Researcher: The target is a DUF3127 domain-containing protein from Bacteroidota: MEIRGTLIEKLPQFKGSGARGEWVKQEFILEIRESSYPRKVCMSVFGEEKVRELEGFSEGDTLKASVNIESREYNGRWYTEVRAWRLEKESAGTAVPEDAPVPASLTIPDQDEGADDLPF
The starting minibinder is: SVELFRAYFVPFMSFVLDTPYGGKDGATRREIRVMRRLLRRAKRAFRRLSKKERRRYRRSLDIHTAAFAEIVRRAQ

This is the structural model for those sequences.
């Protein structure tokens, strides 16, 4: 499954050691402009090679991500992870666009800003 | 602080990422206790973060908490 959009933010990296050796994971936000208003998707990459590839992109770059999507249920809620296993920079005919004005509801951060500041 | 949150959350992530969902090598009761303690401490530190910081870490916390809940369910 492929998703095309503009890189608008890189989130903090996590690095650690497990039983299978060192790991690294990084999330990022892609903005998709396939309709009259933009949508945002949080994605992740896993592994040193893919995190290094993400480090090579700048905010404002247009990219195509090949993704796997999986959801897990917790406390009656479904949490979806969009994991990118391939990133490609797109250069043909795509300029770094200005963010379009959007209704406030379309710029709401992810769901952790619900009724209070606590995750549960 | 962010440093305190990460000090608990990164080892928690390591356990979650090392635990296979469907094999004989599922988490032991001892491993689940360690992960639960780390998660509880990470959540306590998370509540003391600024709103901006919570915004940056909330999704990762939720995703890996859900993965841990699945690990616990399968160990039962």

Modeller: Every structure and binding outcome here is predicted rather than measured.

Researcher: Is the binder substitution L17M likely to reinforce the interaction?

Modeller: No, it likely undermines it. Methionine still rests against target W23 and F46, but leucine's backbone hydrogen bond to target R20 is gone. Leucine's branched shape may suit these aromatics better.

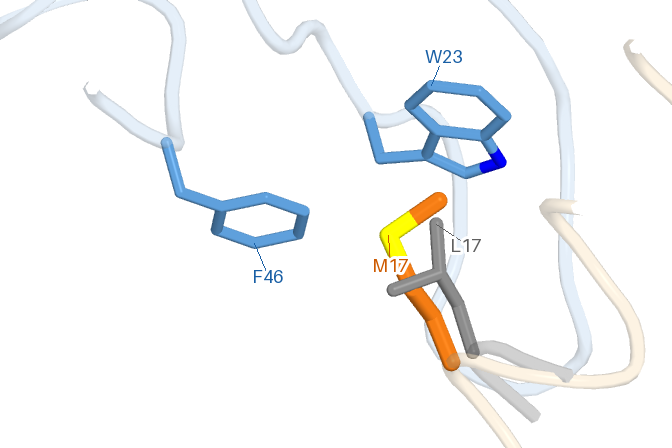
L17M beside target W23 and F46, with the old side chain gray, the new one orange and target residues blue. Here and below, any dashes link polar atoms that lie close in one sampled model; the text goes by what most predictions agree on, which may be fewer bonds.

Researcher: If we make I63V in helix 3, do we lose affinity?

Modeller: No, predicted affinity is about the same, so I63 stays. The shorter valine keeps target E81 but loses target Y79, and binder L17's bond to target R20 disappears, apparently at little cost.

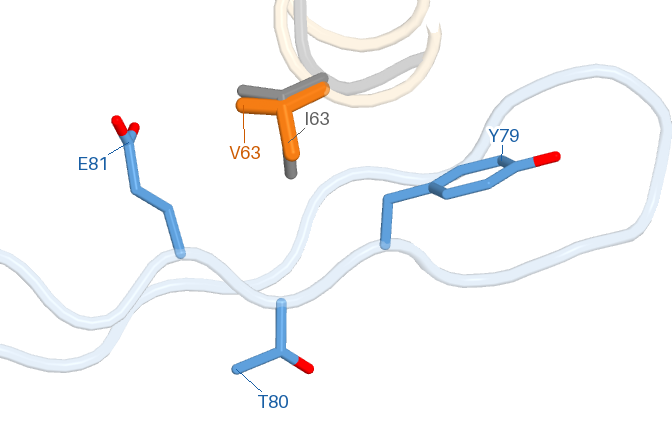
I63V beside target Y79, T80 and E81.

Researcher: Relative to the running best, would R55W raise or lower binding?

Modeller: Lower it, most likely. Neither side chain touches the target steadily, so the effect may be indirect: binder L17, Y57 and I63 lose contacts with target R20, P12 and Y79, respectively.

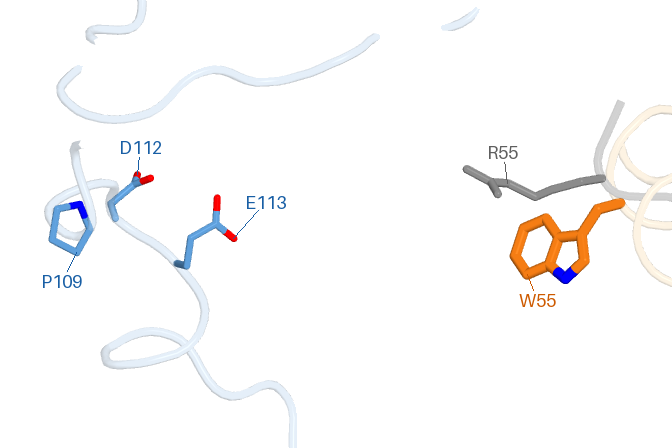
R55W with target P109, D112 and E113.

Researcher: Is L61D favourable for binding?

Modeller: No, it is predicted to be very unfavourable, with no reliable bound arrangement. Binder L61 has no steady target contact, so perhaps a charge here disturbs helix 3's packing within the binder.

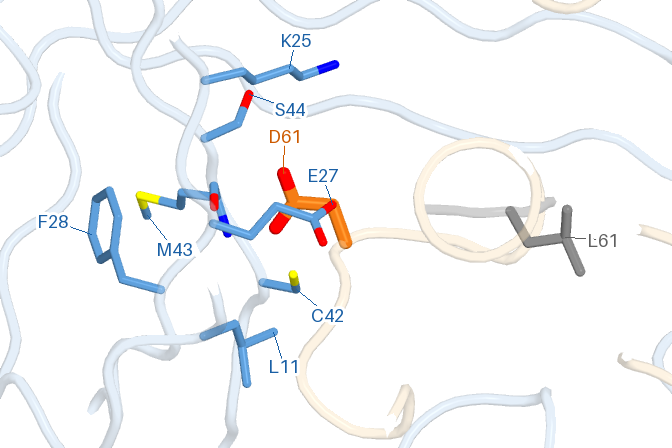
L61D overlaid on the earlier pose, with target K25, E27 and C42.

Researcher: Is R59E likely to strengthen the interaction?

Modeller: No, it likely weakens it greatly, and the mutant cannot be placed confidently. Arginine lies against target C42 and hydrogen-bonds to target T80's backbone. Glutamate may be repelled by the target's nearby E27 and E81.

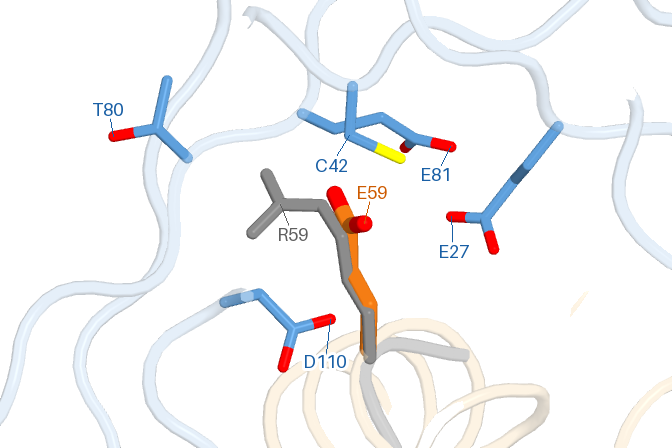
R59E overlaid on the earlier pose, with target E27, C42, T80 and E81.

Researcher: Does L17D cost us affinity?

Modeller: Yes, predicted affinity falls sharply, and no convincing complex emerges. A short, charged aspartate is probably a poor replacement for the helix 1 leucine covering target W23 and F46.

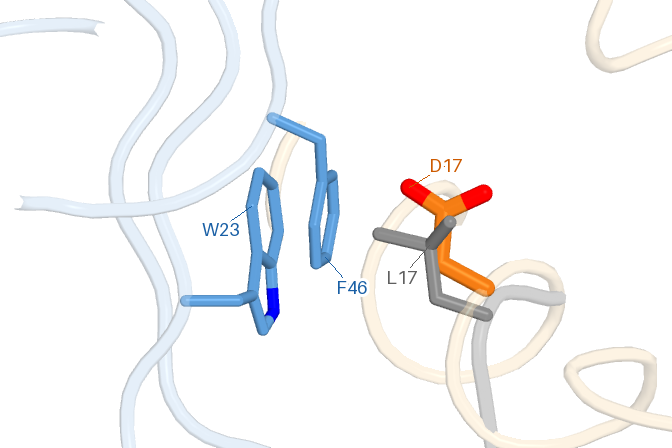
L17D overlaid on the earlier pose, with target W23 and F46.

Researcher: Would you expect R56L to raise or lower binding?

Modeller: Raise it greatly, most likely, making this mutant the running best. Both residues reach from helix 3 to target P12, while binder L17 loses its bond to target R20. Leucine may suit the nonpolar proline ring, but the contacts hardly explain such a gain.

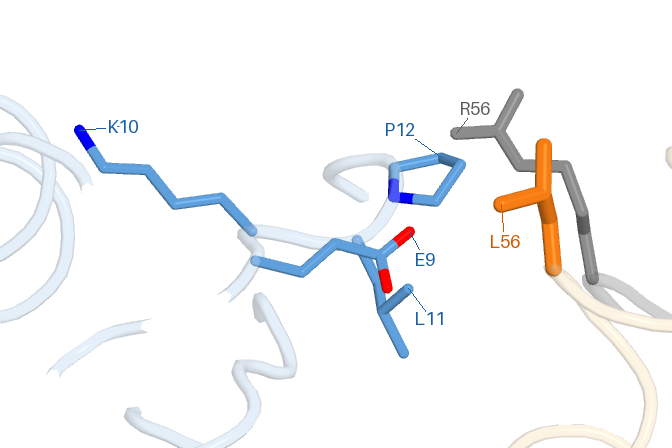
R56L beside target E9, L11 and P12.

Researcher: On that background, is L17M a favourable change?

Modeller: No, it is modelled as unfavourable, although contact with target W23 and F46 persists. Binder D18 gains a salt bridge to target R20, while binder R73 loses one to target E73. The R20 backbone bond is already absent, so its loss cannot explain both methionine results.

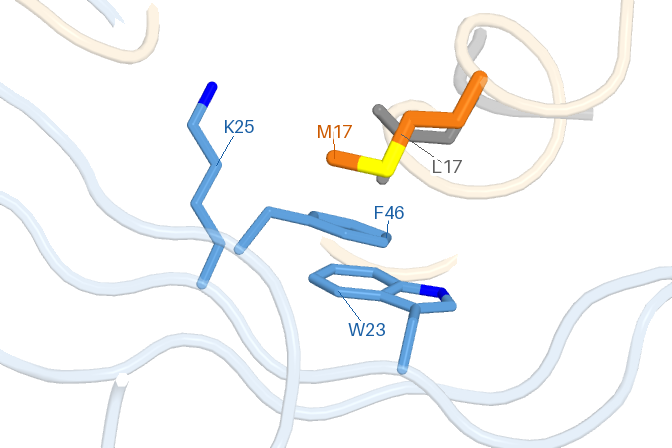
L17M beside target W23, K25 and F46.

Researcher: Is L39F in helix 2 likely to reinforce binding?

Modeller: No, it likely undermines it. Neither residue consistently reaches the target, so the contacts offer no explanation.

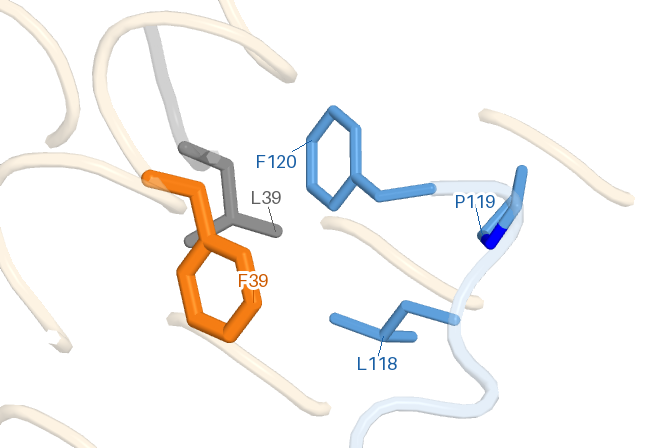
L39F with target L118, P119 and F120.

Researcher: If we make S60A, do we lose affinity?

Modeller: No, we are predicted to gain it, and S60A joins R56L in the running best. Both side chains meet target F14, whose ring may prefer a neighbour without a hydroxyl. Binder D18 also gains a salt bridge to target R20, and binder K43 a hydrogen bond to target Y74.

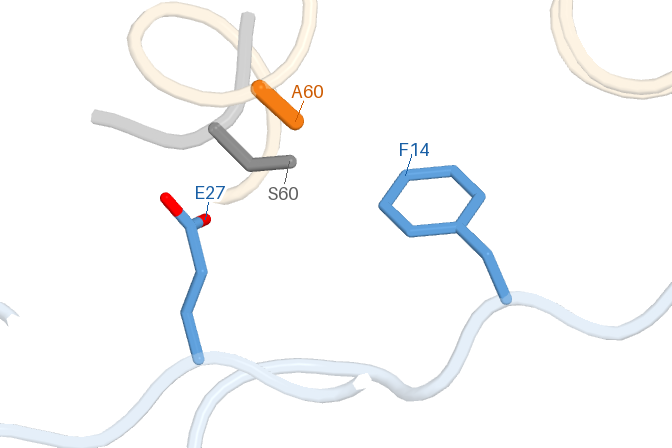
S60A beside target F14 and E27.

Researcher: Would S14L in helix 1 raise or lower binding?

Modeller: Lower it severely, most likely, leaving no dependable pose. Serine hydrogen-bonds to the target's S17 backbone and W23, and nestles against that tryptophan. Leucine lacks the hydroxyl and is probably too bulky.

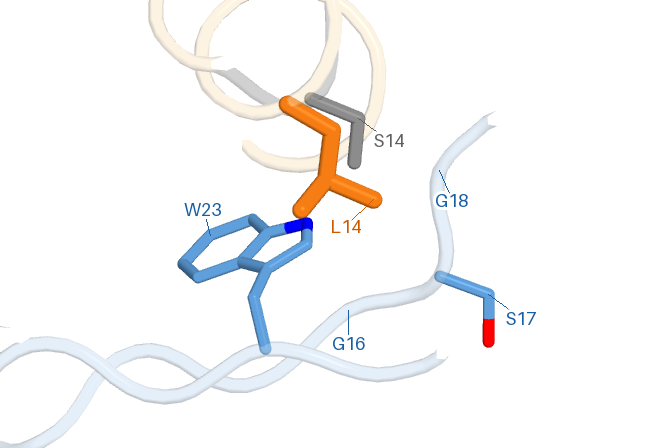
S14L overlaid on the earlier pose, with target S17 and W23.

Researcher: Could you say whether M13H is favourable?

Modeller: It is predicted to be strongly unfavourable, with the binder's placement uncertain. Methionine spans target F14 and W23, an aromatic patch that a more rigid, polar histidine probably fits poorly.

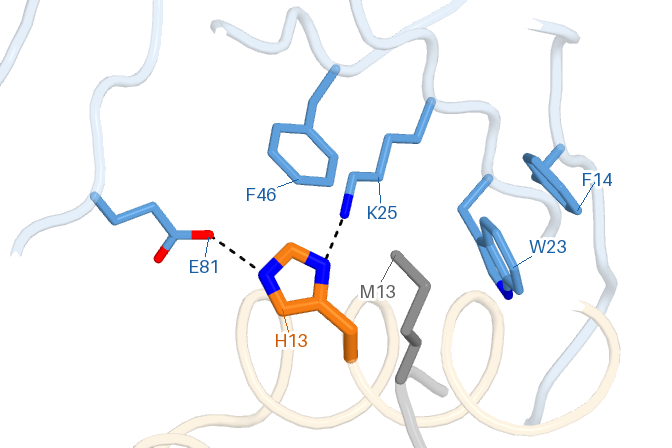
M13H with target F14, W23 and F46.

Researcher: Is the interaction likely to be reinforced by K51Y?

Modeller: No, it is likely left much as it is, so K51 stays. The pose shifts, but neither residue at this helix 3 position holds a target contact.

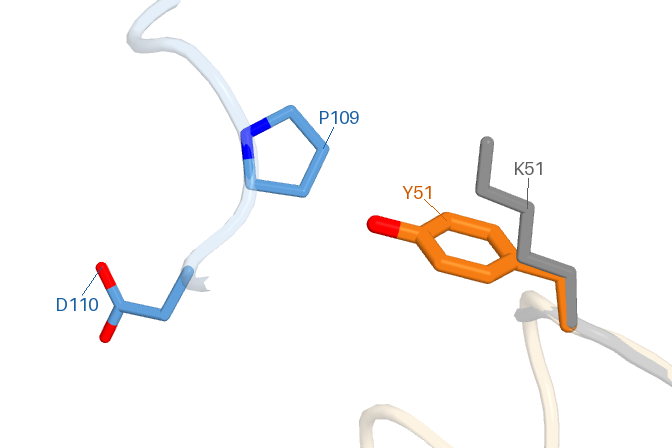
K51Y with target P109 and D110, the old binder overlaid on the new pose.

Researcher: Do we lose affinity with A66N?

Modeller: Yes, computed affinity drops steeply. Alanine sits against target Y79, whereas asparagine finds no steady partner and the binder shifts. Binder K43, D62 and I63 lose contacts with target Y74, Y79 and E81, respectively, suggesting that only a small residue fits.

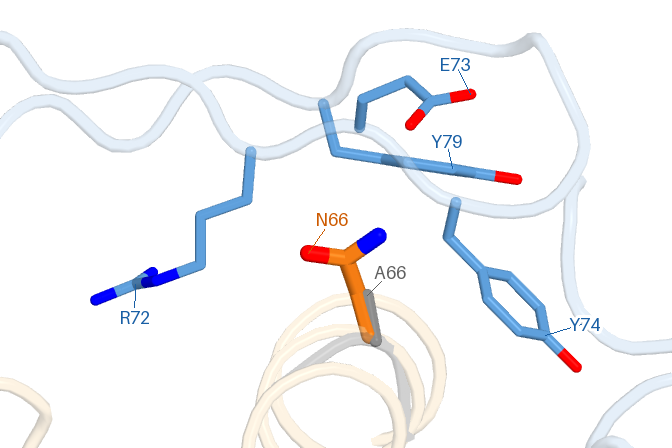
A66N with target Y74 and Y79, the old binder overlaid on the new pose.

Researcher: Would L17E raise or lower binding against the running best?

Modeller: Lower it, most likely. Glutamate keeps target F46 and forms salt bridges with target K25 and R83, but gives up contacts with target W23 and R20 and approaches the like-charged target E81. Binder R55 also loses its salt bridge to target E9. The new charge pairs apparently cannot compensate.

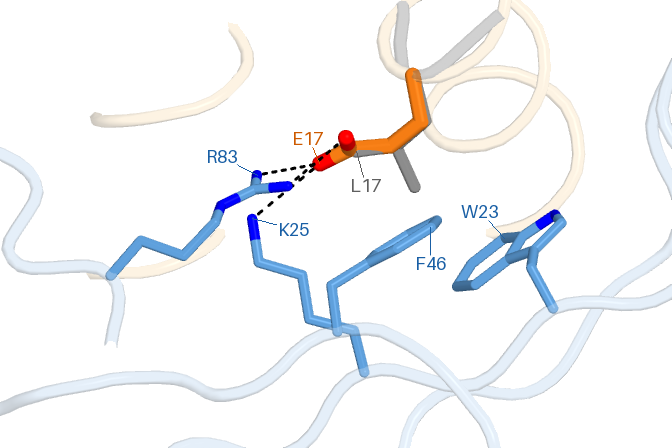
L17E beside target W23, K25, F46 and R83.

Researcher: Is R59H a favourable substitution?

Modeller: Yes, it is predicted to be favourable, and it joins the running best. Histidine keeps arginine's packing against target E27 and C42, replaces the E27 salt bridge with a hydrogen bond, and loses the bond to target T80's backbone. A compact hydrogen-bond donor may suit this acidic spot, which glutamate does not.

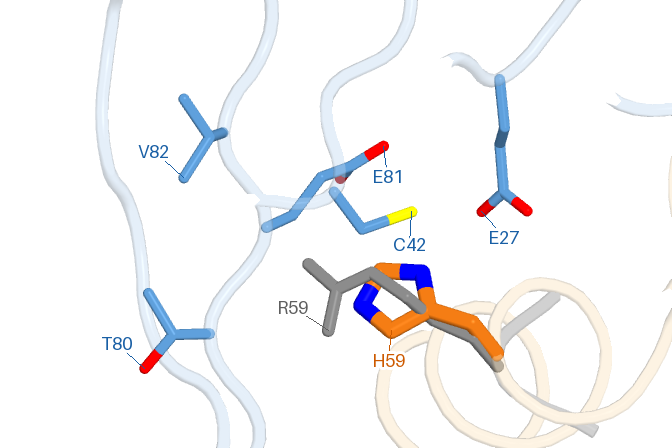
R59H beside target E27, C42 and T80.

Researcher: Is the reversal L56R likely to reinforce the interaction?

Modeller: No, it likely leaves it about the same, so L56 stays. Either residue touches target P12. Leucine's earlier advantage may depend on the surrounding sequence, though the contacts do not show why.

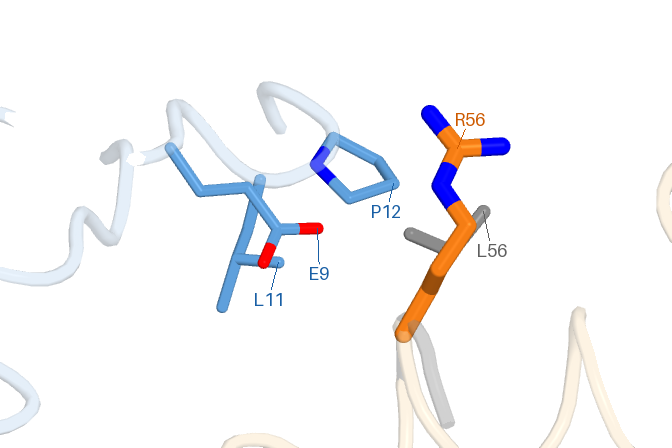
L56R beside target E9, L11 and P12.

Researcher: Which design is best overall?

Modeller: The one carrying R56L, R59H and S60A, predicted to bind far better than the start: SVELFRAYFVPFMSFVLDTPYGGKDGATRREIRVMRRLLRRAKRAFRRLSKKERRLYRHALDIHTAAFAEIVRRAQ

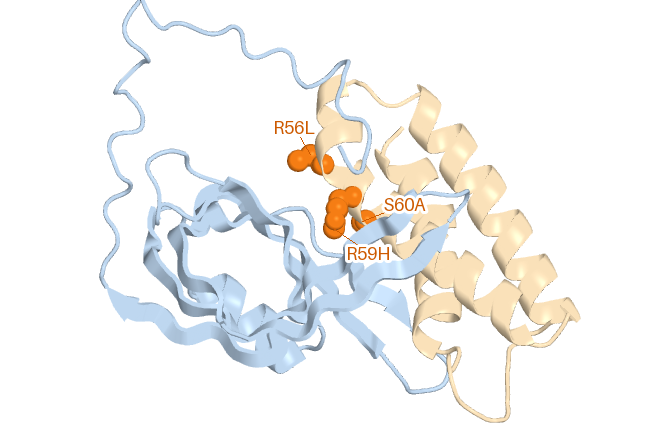
The final complex, with the target pale blue, the binder pale orange and the R56L, R59H and S60A side chains as orange spheres.

Researcher: What does this target want from a binder?

Modeller: The predictions favour nonpolar cover for its aromatic residues. In binder helix 1, F9, V10, M13 and L17 together cover target F14, W23 and F46, with leucine preferred at 17. A small serine at binder 14 supplies hydrogen bonds, and binder R6 and D18 bond to the target's backbone.

In helix 3, they favour histidine at 59 beside target E27, and alanines at 60 and 66 against target F14 and Y79. Leucine at 56 meets target P12, though arginine does about as well in the final background. Binder H64 hydrogen-bonds to target K25, and position 63 accepts isoleucine or valine.

They argue against acidic residues at binder 17, 59 and 61, histidine at 13, and larger side chains at 14 and 66. Even without direct contact, new aromatics at 39 and 55 lower predicted binding.